# A nanobody against IroD, one side chain after another

A tryptophan in a loop of IroD, a trilactone hydrolase from Enterobacteriaceae, offers its broad aromatic ring to CDR1, CDR2 and CDR3, the binding loops of the nanobody examined here. All structures and binding outcomes below are computed predictions, not measurements.

Target sequence: MLAGQSLGGVTALMAARHAPESFGLVLSHSPSMWWTPDNRNRPDHFSAEERSWVSEHVLSAPSPAVRTHLCVGSLEGSTVPQVKQLHEKLRAAGVESHCSVYTGGHDYAWWRGALIDGLRLLPR

Starting binder: QVQLQESGGGLVQAGGSLRLSCAASGFTISDYIMGWYRQAPGKEREFVAAIFPYGIAIYADSVKGRFTISRDNAKNTVYLQMNSLKPEDTAVYYCAAFEGESIDIDVYWGQGTQVTVSS

Here is the predicted structure of the unmutated complex.
């Protein structure tokens, strides 16, 4: 299992994309869907209709060995539809994906609770 | 205090090689996305390579197959091995670290090291 928030959420998705046999369960919380390697985007200028480098990179090599749990706060602007879009495209590509939208923003206290809930998904 | 210090730049003939180093202090590089960027005179700073936690590396198309990013966590140092250098690789090369728990990502930059590739 690999869990992360914000850029850590991007890192978790990247790890599963590049090493699916090692990272078969991903908890990605409020991932920075606007991030690009060239560092040209910011969250308040990134629209729901823009192509996400993160989403495209993850979807370029989907793996049925990966179980993905995405969550995002309702107040996080275009990240909400971007995360929902990634979720739907993962499912369409045969990747087990779950997505939840919590009431709130980019919130470390919320992510801690979501991590605990995600740990209950691990087999013993 | 986060600090990034690049070294290893210089003058090299086309077809040659250089290895850049980026020594980090004030944080542990293994937990960060670390990157190399470059800026040629009169151009915008452009992405060269990045390495994510867990060893995932990505490259700009213009350098794939020629450049390799790596890290040595024991030395808290990131490297850029540059092979088959071309005059168009001439630029100031910058090391960067991305810190991302906030809505806005903090980016820490080094001061840069000059690479000059003569034909």

Numbering is sequential along each chain and follows no antibody scheme. The tryptophan is target W35. Around it, CDR2 lies against the target helix bearing T11, M14, A15 and H18, the framework meets the target loop from P37 to R40, and CDR3 reaches target S6, L7, P43 and H106. Each candidate is built on and ranked against the baseline, the best design so far.

## CDR3 beside the tryptophans

Carrying I105->M, the binder is predicted to form a stronger interaction with the target than the starting design does. In CDR3, isoleucine and methionine both rest against target L7, W34 and W35, while binder I103 loses its contact with target P43. The contacts alone do not explain the gain, though the flexible, unbranched methionine may fit the aromatic rings more closely. M105 joins the baseline.

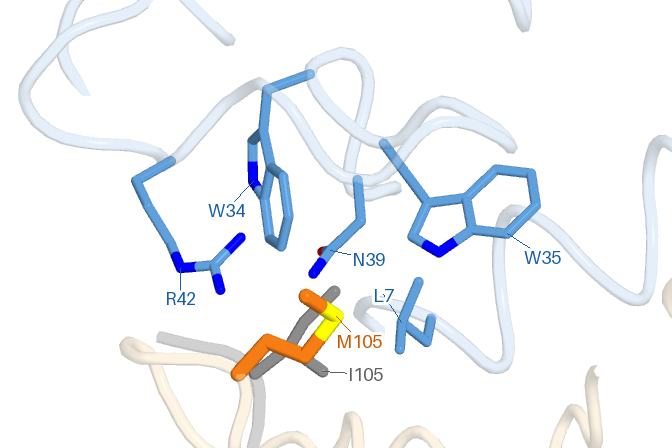
Binder I105->M, with the old side chain in gray, the new one in orange, and target L7, W34, W35, N39 and R42 in blue. Dashes in these pictures mark polar contacts in a single prediction; the text follows the consensus of the predictions, so the two can differ.

## The hydrophobic face of CDR2

With Y54->G + I58->L, the binder is expected to bind far less avidly. In the baseline, binder Y54 lies against target L2, T11 and F23, and binder I58 against target W35, P37 and W53. The candidate has no reliable modelled placement, so its contacts are unknown. Either the missing ring or the shifted branch of leucine could be responsible, and neither substitution is kept.

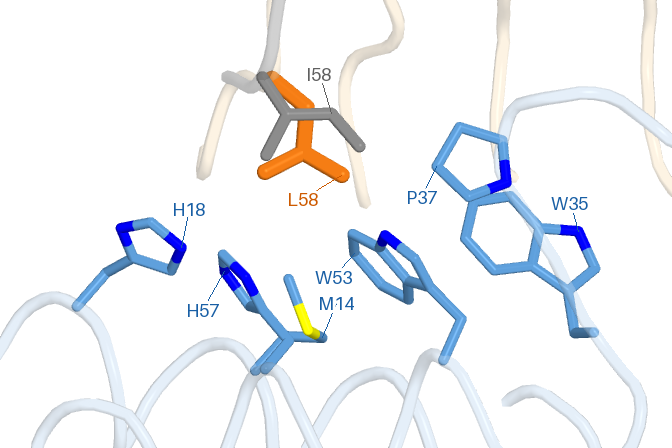
Binder I58->L among target M14, H18, W35, P37, W53 and H57.

Grafting Y54->G alone onto the baseline greatly loosens its predicted grip. Again the binder cannot be placed with confidence. Glycine has no side chain to cover target L2, T11 and F23, and probably makes CDR2 floppier too. This substitution is enough to cause a large loss, which leaves the effect of I58->L unresolved. Y54 stays.

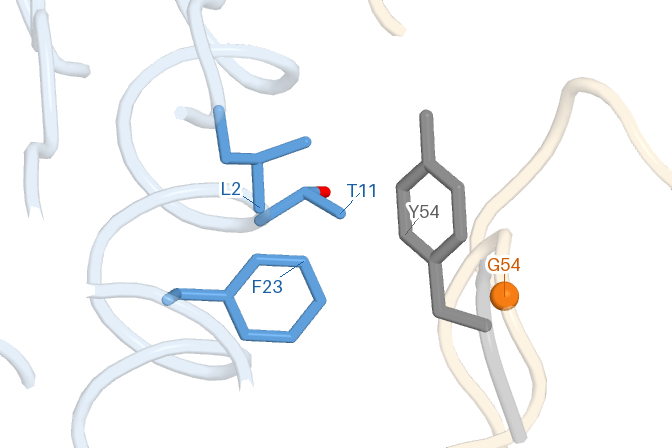
Binder Y54->G beside target L2, T11 and F23.

For the candidate I58->V + E101->H, computed affinity falls far below the baseline. Valine, a carbon shorter than isoleucine, still touches target W53 but no longer reaches W35 or P37. In CDR3, E101 only grazes target H106, and its replacement finds no lasting partner. Binder F52 also loses target T11. Reduced hydrophobic packing is a plausible cause, but this pair cannot apportion the loss, and both substitutions are dropped.

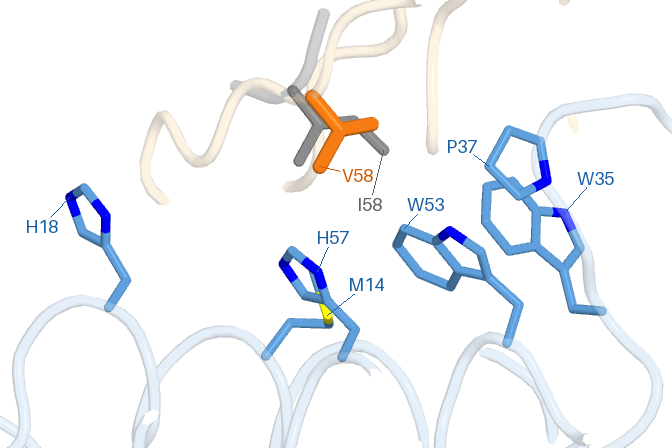
Binder I58->V with target M14, H18, W35, P37, W53 and H57.

## CDR3 and its neighbours around target L7 and N39

Carrying E101->P, the binder forms a weaker modelled interaction than the baseline. Proline trades the glancing contact with target H106 for packing against target Y108, but neighbouring binder G100 loses its backbone hydrogen bond to target L7. Proline restricts the backbone, so it may bend CDR3 away from the shape that bond needs. E101 is retained.

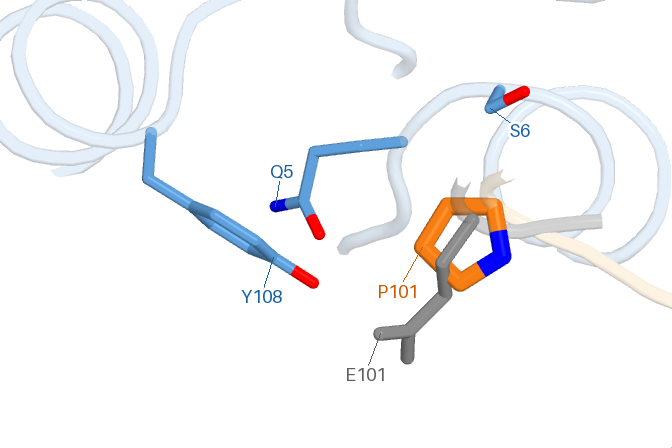
Binder E101->P near target Q5, S6 and Y108.

With I33->Q + G100->P, the prediction is for less avid binding. In CDR1, I33 touches target W35, whereas the polar glutamine leans on target L7. In CDR3, the backbone of G100 hydrogen-bonds to target S6 and L7, and that of proline to L7 and G8. Binder Y37 and F47 gain contact with target D38. These new contacts evidently do not compensate, although which substitution costs more is unclear. The baseline stands.

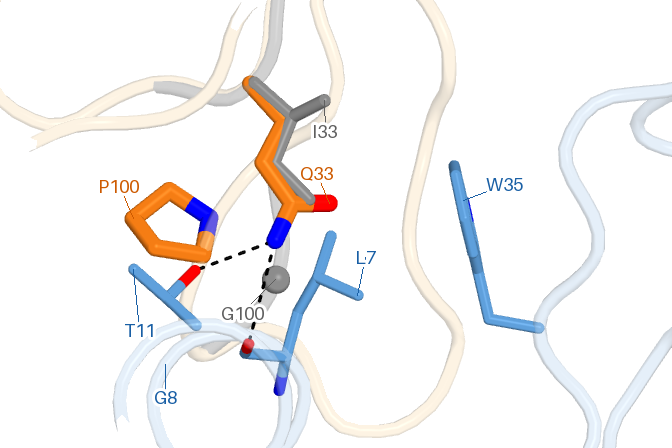
Binder I33->Q + G100->P with target L7, G8, T11 and W35.

Grafting A57->P + F98->I onto the baseline improves its predicted grip. In CDR2, A57 has no persistent partner, and proline just brushes target H18. In CDR3, isoleucine sits against target N39 as phenylalanine does. More happens elsewhere: binder Y37 gains a hydrogen bond to target N39, and binder D104 gains a salt bridge to target R42 and packing against P43, while binder Y54 lets go of target F23. Perhaps the smaller I98 lets the target loop settle closer, or proline steadies CDR2. Neither is tested alone, and both enter the baseline.

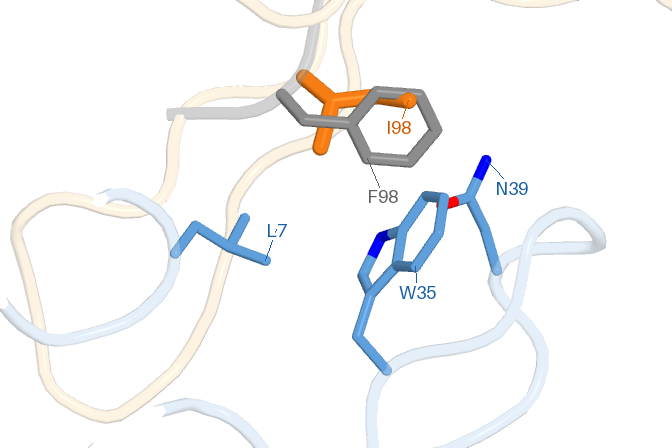
Binder F98->I beside target L7, W35 and N39.

## CDR1 and CDR2 along the target helices

For the candidate P53->N, predicted affinity drops far below the baseline. Binder P53, in CDR2, presses on target T11, and the asparagine version yields no trustworthy complex. Proline offers both a small nonpolar surface and a constrained backbone, and a flexible, polar residue probably replaces neither. P53 stays.

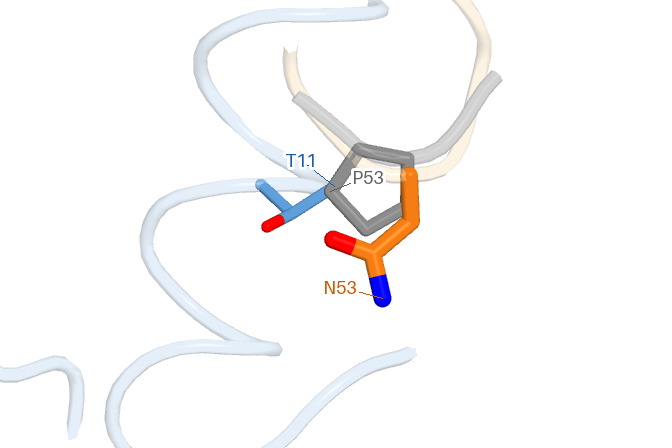
Binder P53->N next to target T11.

Carrying I33->P, the binder forms a computed interaction that roughly matches the baseline. This CDR1 position keeps target L7 and gives up W35. Elsewhere, binder Y37 picks up target D38 and the backbone of binder E101 bonds to target S6, while binder D104 and M105 lose their packing on target P43 and R42, respectively. The gains and losses may cancel. With no clear advantage, the substitution is not carried forward.

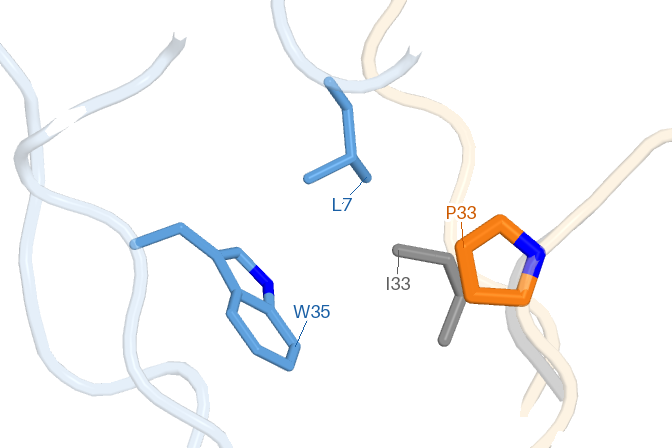
Binder I33->P with target L7 and W35.

With F52->Y + P53->L, the binder is predicted to bind much less avidly. Baseline F52 spans target T11, M14 and W35, with binder P53 also against T11. No dependable pose emerges for the candidate. An added hydroxyl and a bulkier leucine could each crowd a close fit against the helix, and losing proline may also relax the loop. Both are set aside.

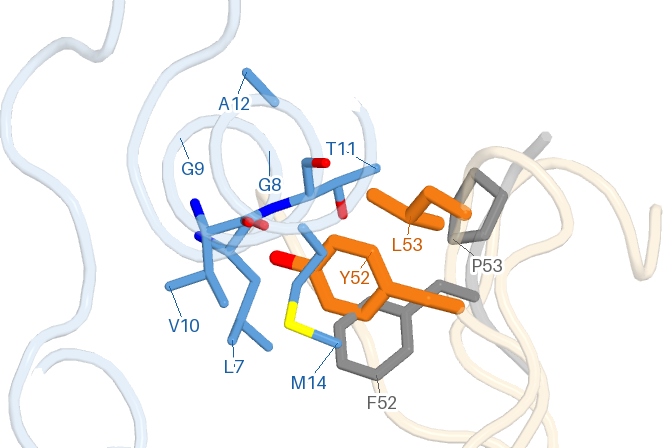
Binder F52->Y + P53->L laid onto the earlier design's pose, with target residues including L7, T11 and M14.

Grafting I56->L onto the baseline sharply loosens its modelled grip. Binder I56 nestles against target M14, A15 and H18, and with leucine the binder's placement becomes uncertain. The side chains are isomers, but isoleucine branches next to the backbone and leucine a carbon further out. The likely lesson is that this patch of helix selects for shape as well as hydrophobicity. I56 remains.

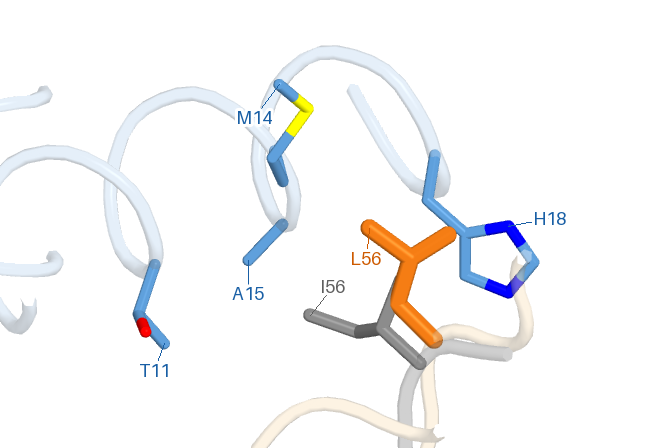
Binder I56->L against target T11, M14, A15 and H18.

For I58->V on its own, computed affinity decreases relative to the baseline. Valine again holds target W53 and loses W35 and P37, and binder D104 slips off target P43. The extra carbon of isoleucine seems to help it bridge this patch. The larger loss with I58->V + E101->H hints that histidine adds a cost, although the baselines differ. I58 is kept.

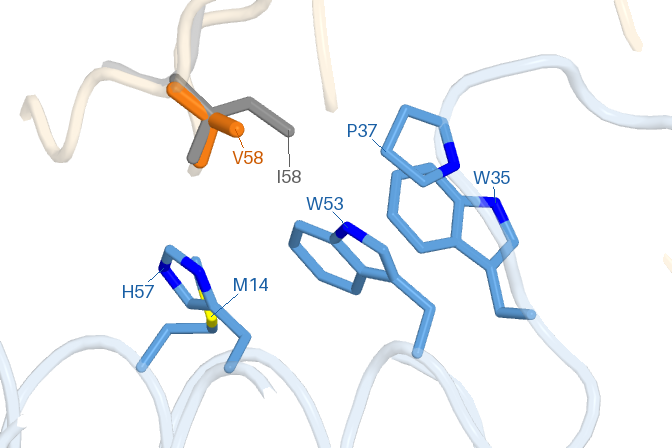
Binder I58->V among target M14, W35, P37, W53 and H57.

## Along the target loop from W34 to D44

Carrying D104->T, the binder is expected to interact far more weakly than the baseline. In CDR3, the negatively charged aspartate pairs with target R42 and rests on P43. Neutral threonine makes no sustained contact, and binder M105 loses R42 as well. The salt bridge may therefore also hold the arginine where methionine can pack against it. D104 stays.

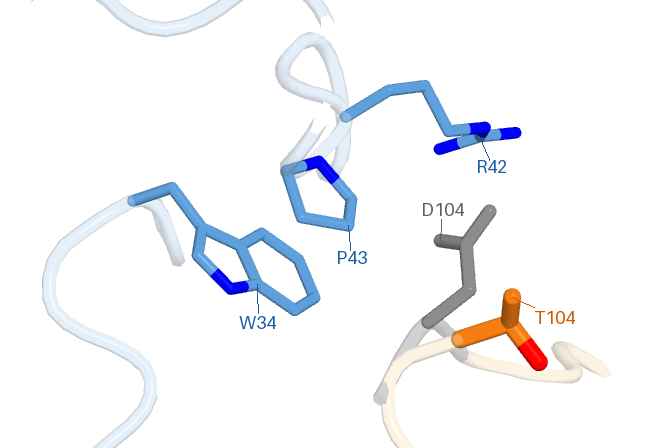
Binder D104->T near target W34, R42 and P43.

With I103->Y, the binder is predicted to bind more avidly. Isoleucine at this CDR3 position touches only target H106. Tyrosine keeps that contact, extends to target P43 and hydrogen-bonds to target D44. It appears to suit a mixed surface, offering a ring to the proline and histidine and a hydroxyl to the aspartate. Y103 joins the baseline.

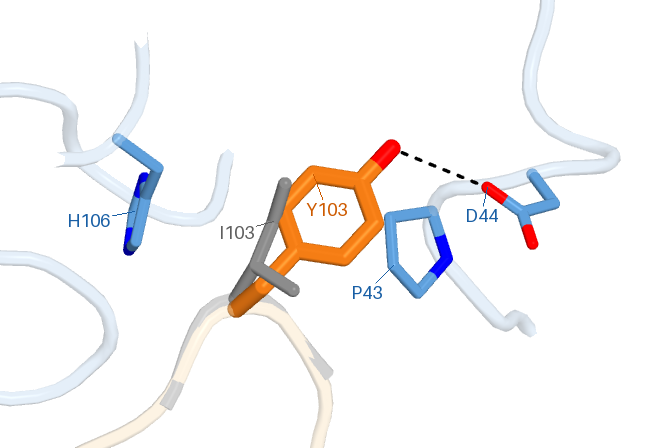
Binder I103->Y with target P43, D44 and H106.

Grafting I58->A onto the baseline greatly weakens its computed grip. Where isoleucine reaches from CDR2 to target W35, P37 and W53, alanine maintains no contact. The framework contacts shift too: binder Y37 and F47 gain packing on target P37 and D38, respectively, but binder E44 loses its salt bridge to target R40. Together with valine, this suggests that the cost grows as the side chain shrinks. The baseline is unchanged.

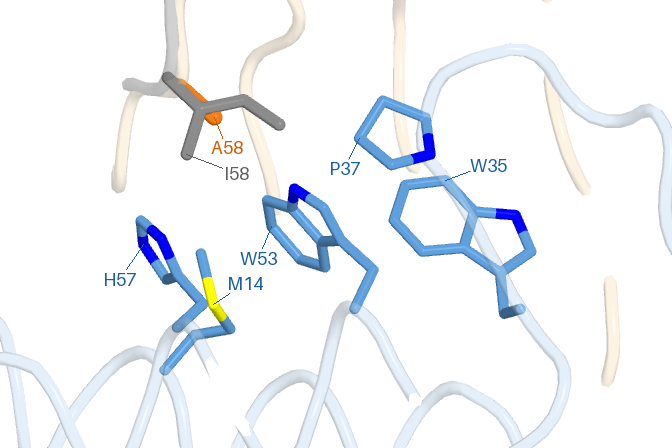
Binder I58->A with target M14, W35, P37, W53 and H57.

For the candidate S102->Y + D104->R, predicted affinity is much lower than the baseline's. In CDR3, S102 skims target S6 and H106, while tyrosine packs against H106 and Y108. Arginine forfeits the salt bridge to target R42 and only brushes W34 and P43. Binder I33 and G100 also lose their hold on target L7, and binder Y103 its hydrogen bond to target D44. Repulsion between the arginines is plausible, and the lost bridge echoes D104->T, but the tyrosine's own effect is unknown. Neither is adopted.

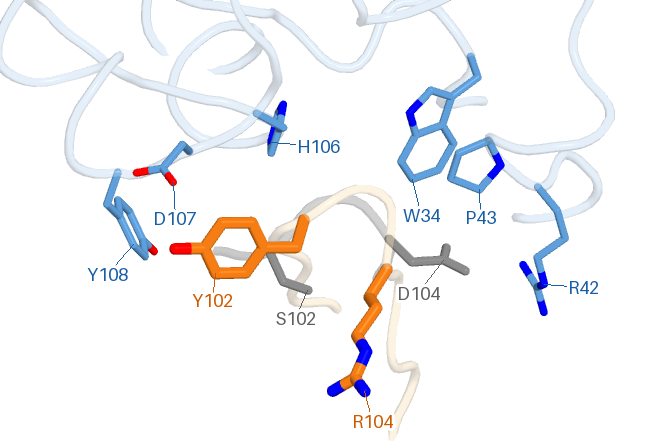
Binder S102->Y + D104->R with target W34, R42, P43, H106, D107 and Y108.

## The whole interface

The best design overall carries A57->P + F98->I + I103->Y + I105->M. Its predicted binding ranks far above that of the start, and its interface is modelled with confidence.

Final binder: QVQLQESGGGLVQAGGSLRLSCAASGFTISDYIMGWYRQAPGKEREFVAAIFPYGIPIYADSVKGRFTISRDNAKNTVYLQMNSLKPEDTAVYYCAAIEGESYDMDVYWGQGTQVTVSS

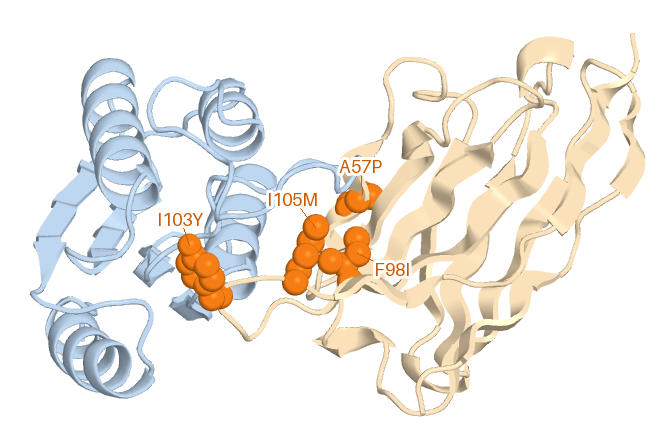
The final complex, with the target in pale blue, the binder in pale orange and side chains that differ from the start as orange spheres.

The predictions favor a closely fitted, largely hydrophobic CDR2. That means binder F52 and P53 against target T11, an aromatic Y54 over target L2, and isoleucines at binder positions 56 and 58, the first against target M14, A15 and H18 and the second spanning target W35, P37 and W53.

In CDR3, they favor a flexible methionine at 105 beside target W34 and W35, a negative charge at 104 facing target R42, and a hydrogen-bonding aromatic at 103 reaching target D44. Binder P57 and I98 are supported only as a pair. The favored design also keeps the backbone bond from binder G100 to target L7, and the framework contacts of Y37, E44 and F47 with the target loop.

Although binder position 33 tolerates proline, the predictions argue against placing it at 101. They also disfavor stripping the ring from binder Y54, replacing P53, shortening I58 or removing the charge of D104. Against this target's helix, even a substitution as mild-looking as I56->L is one to avoid.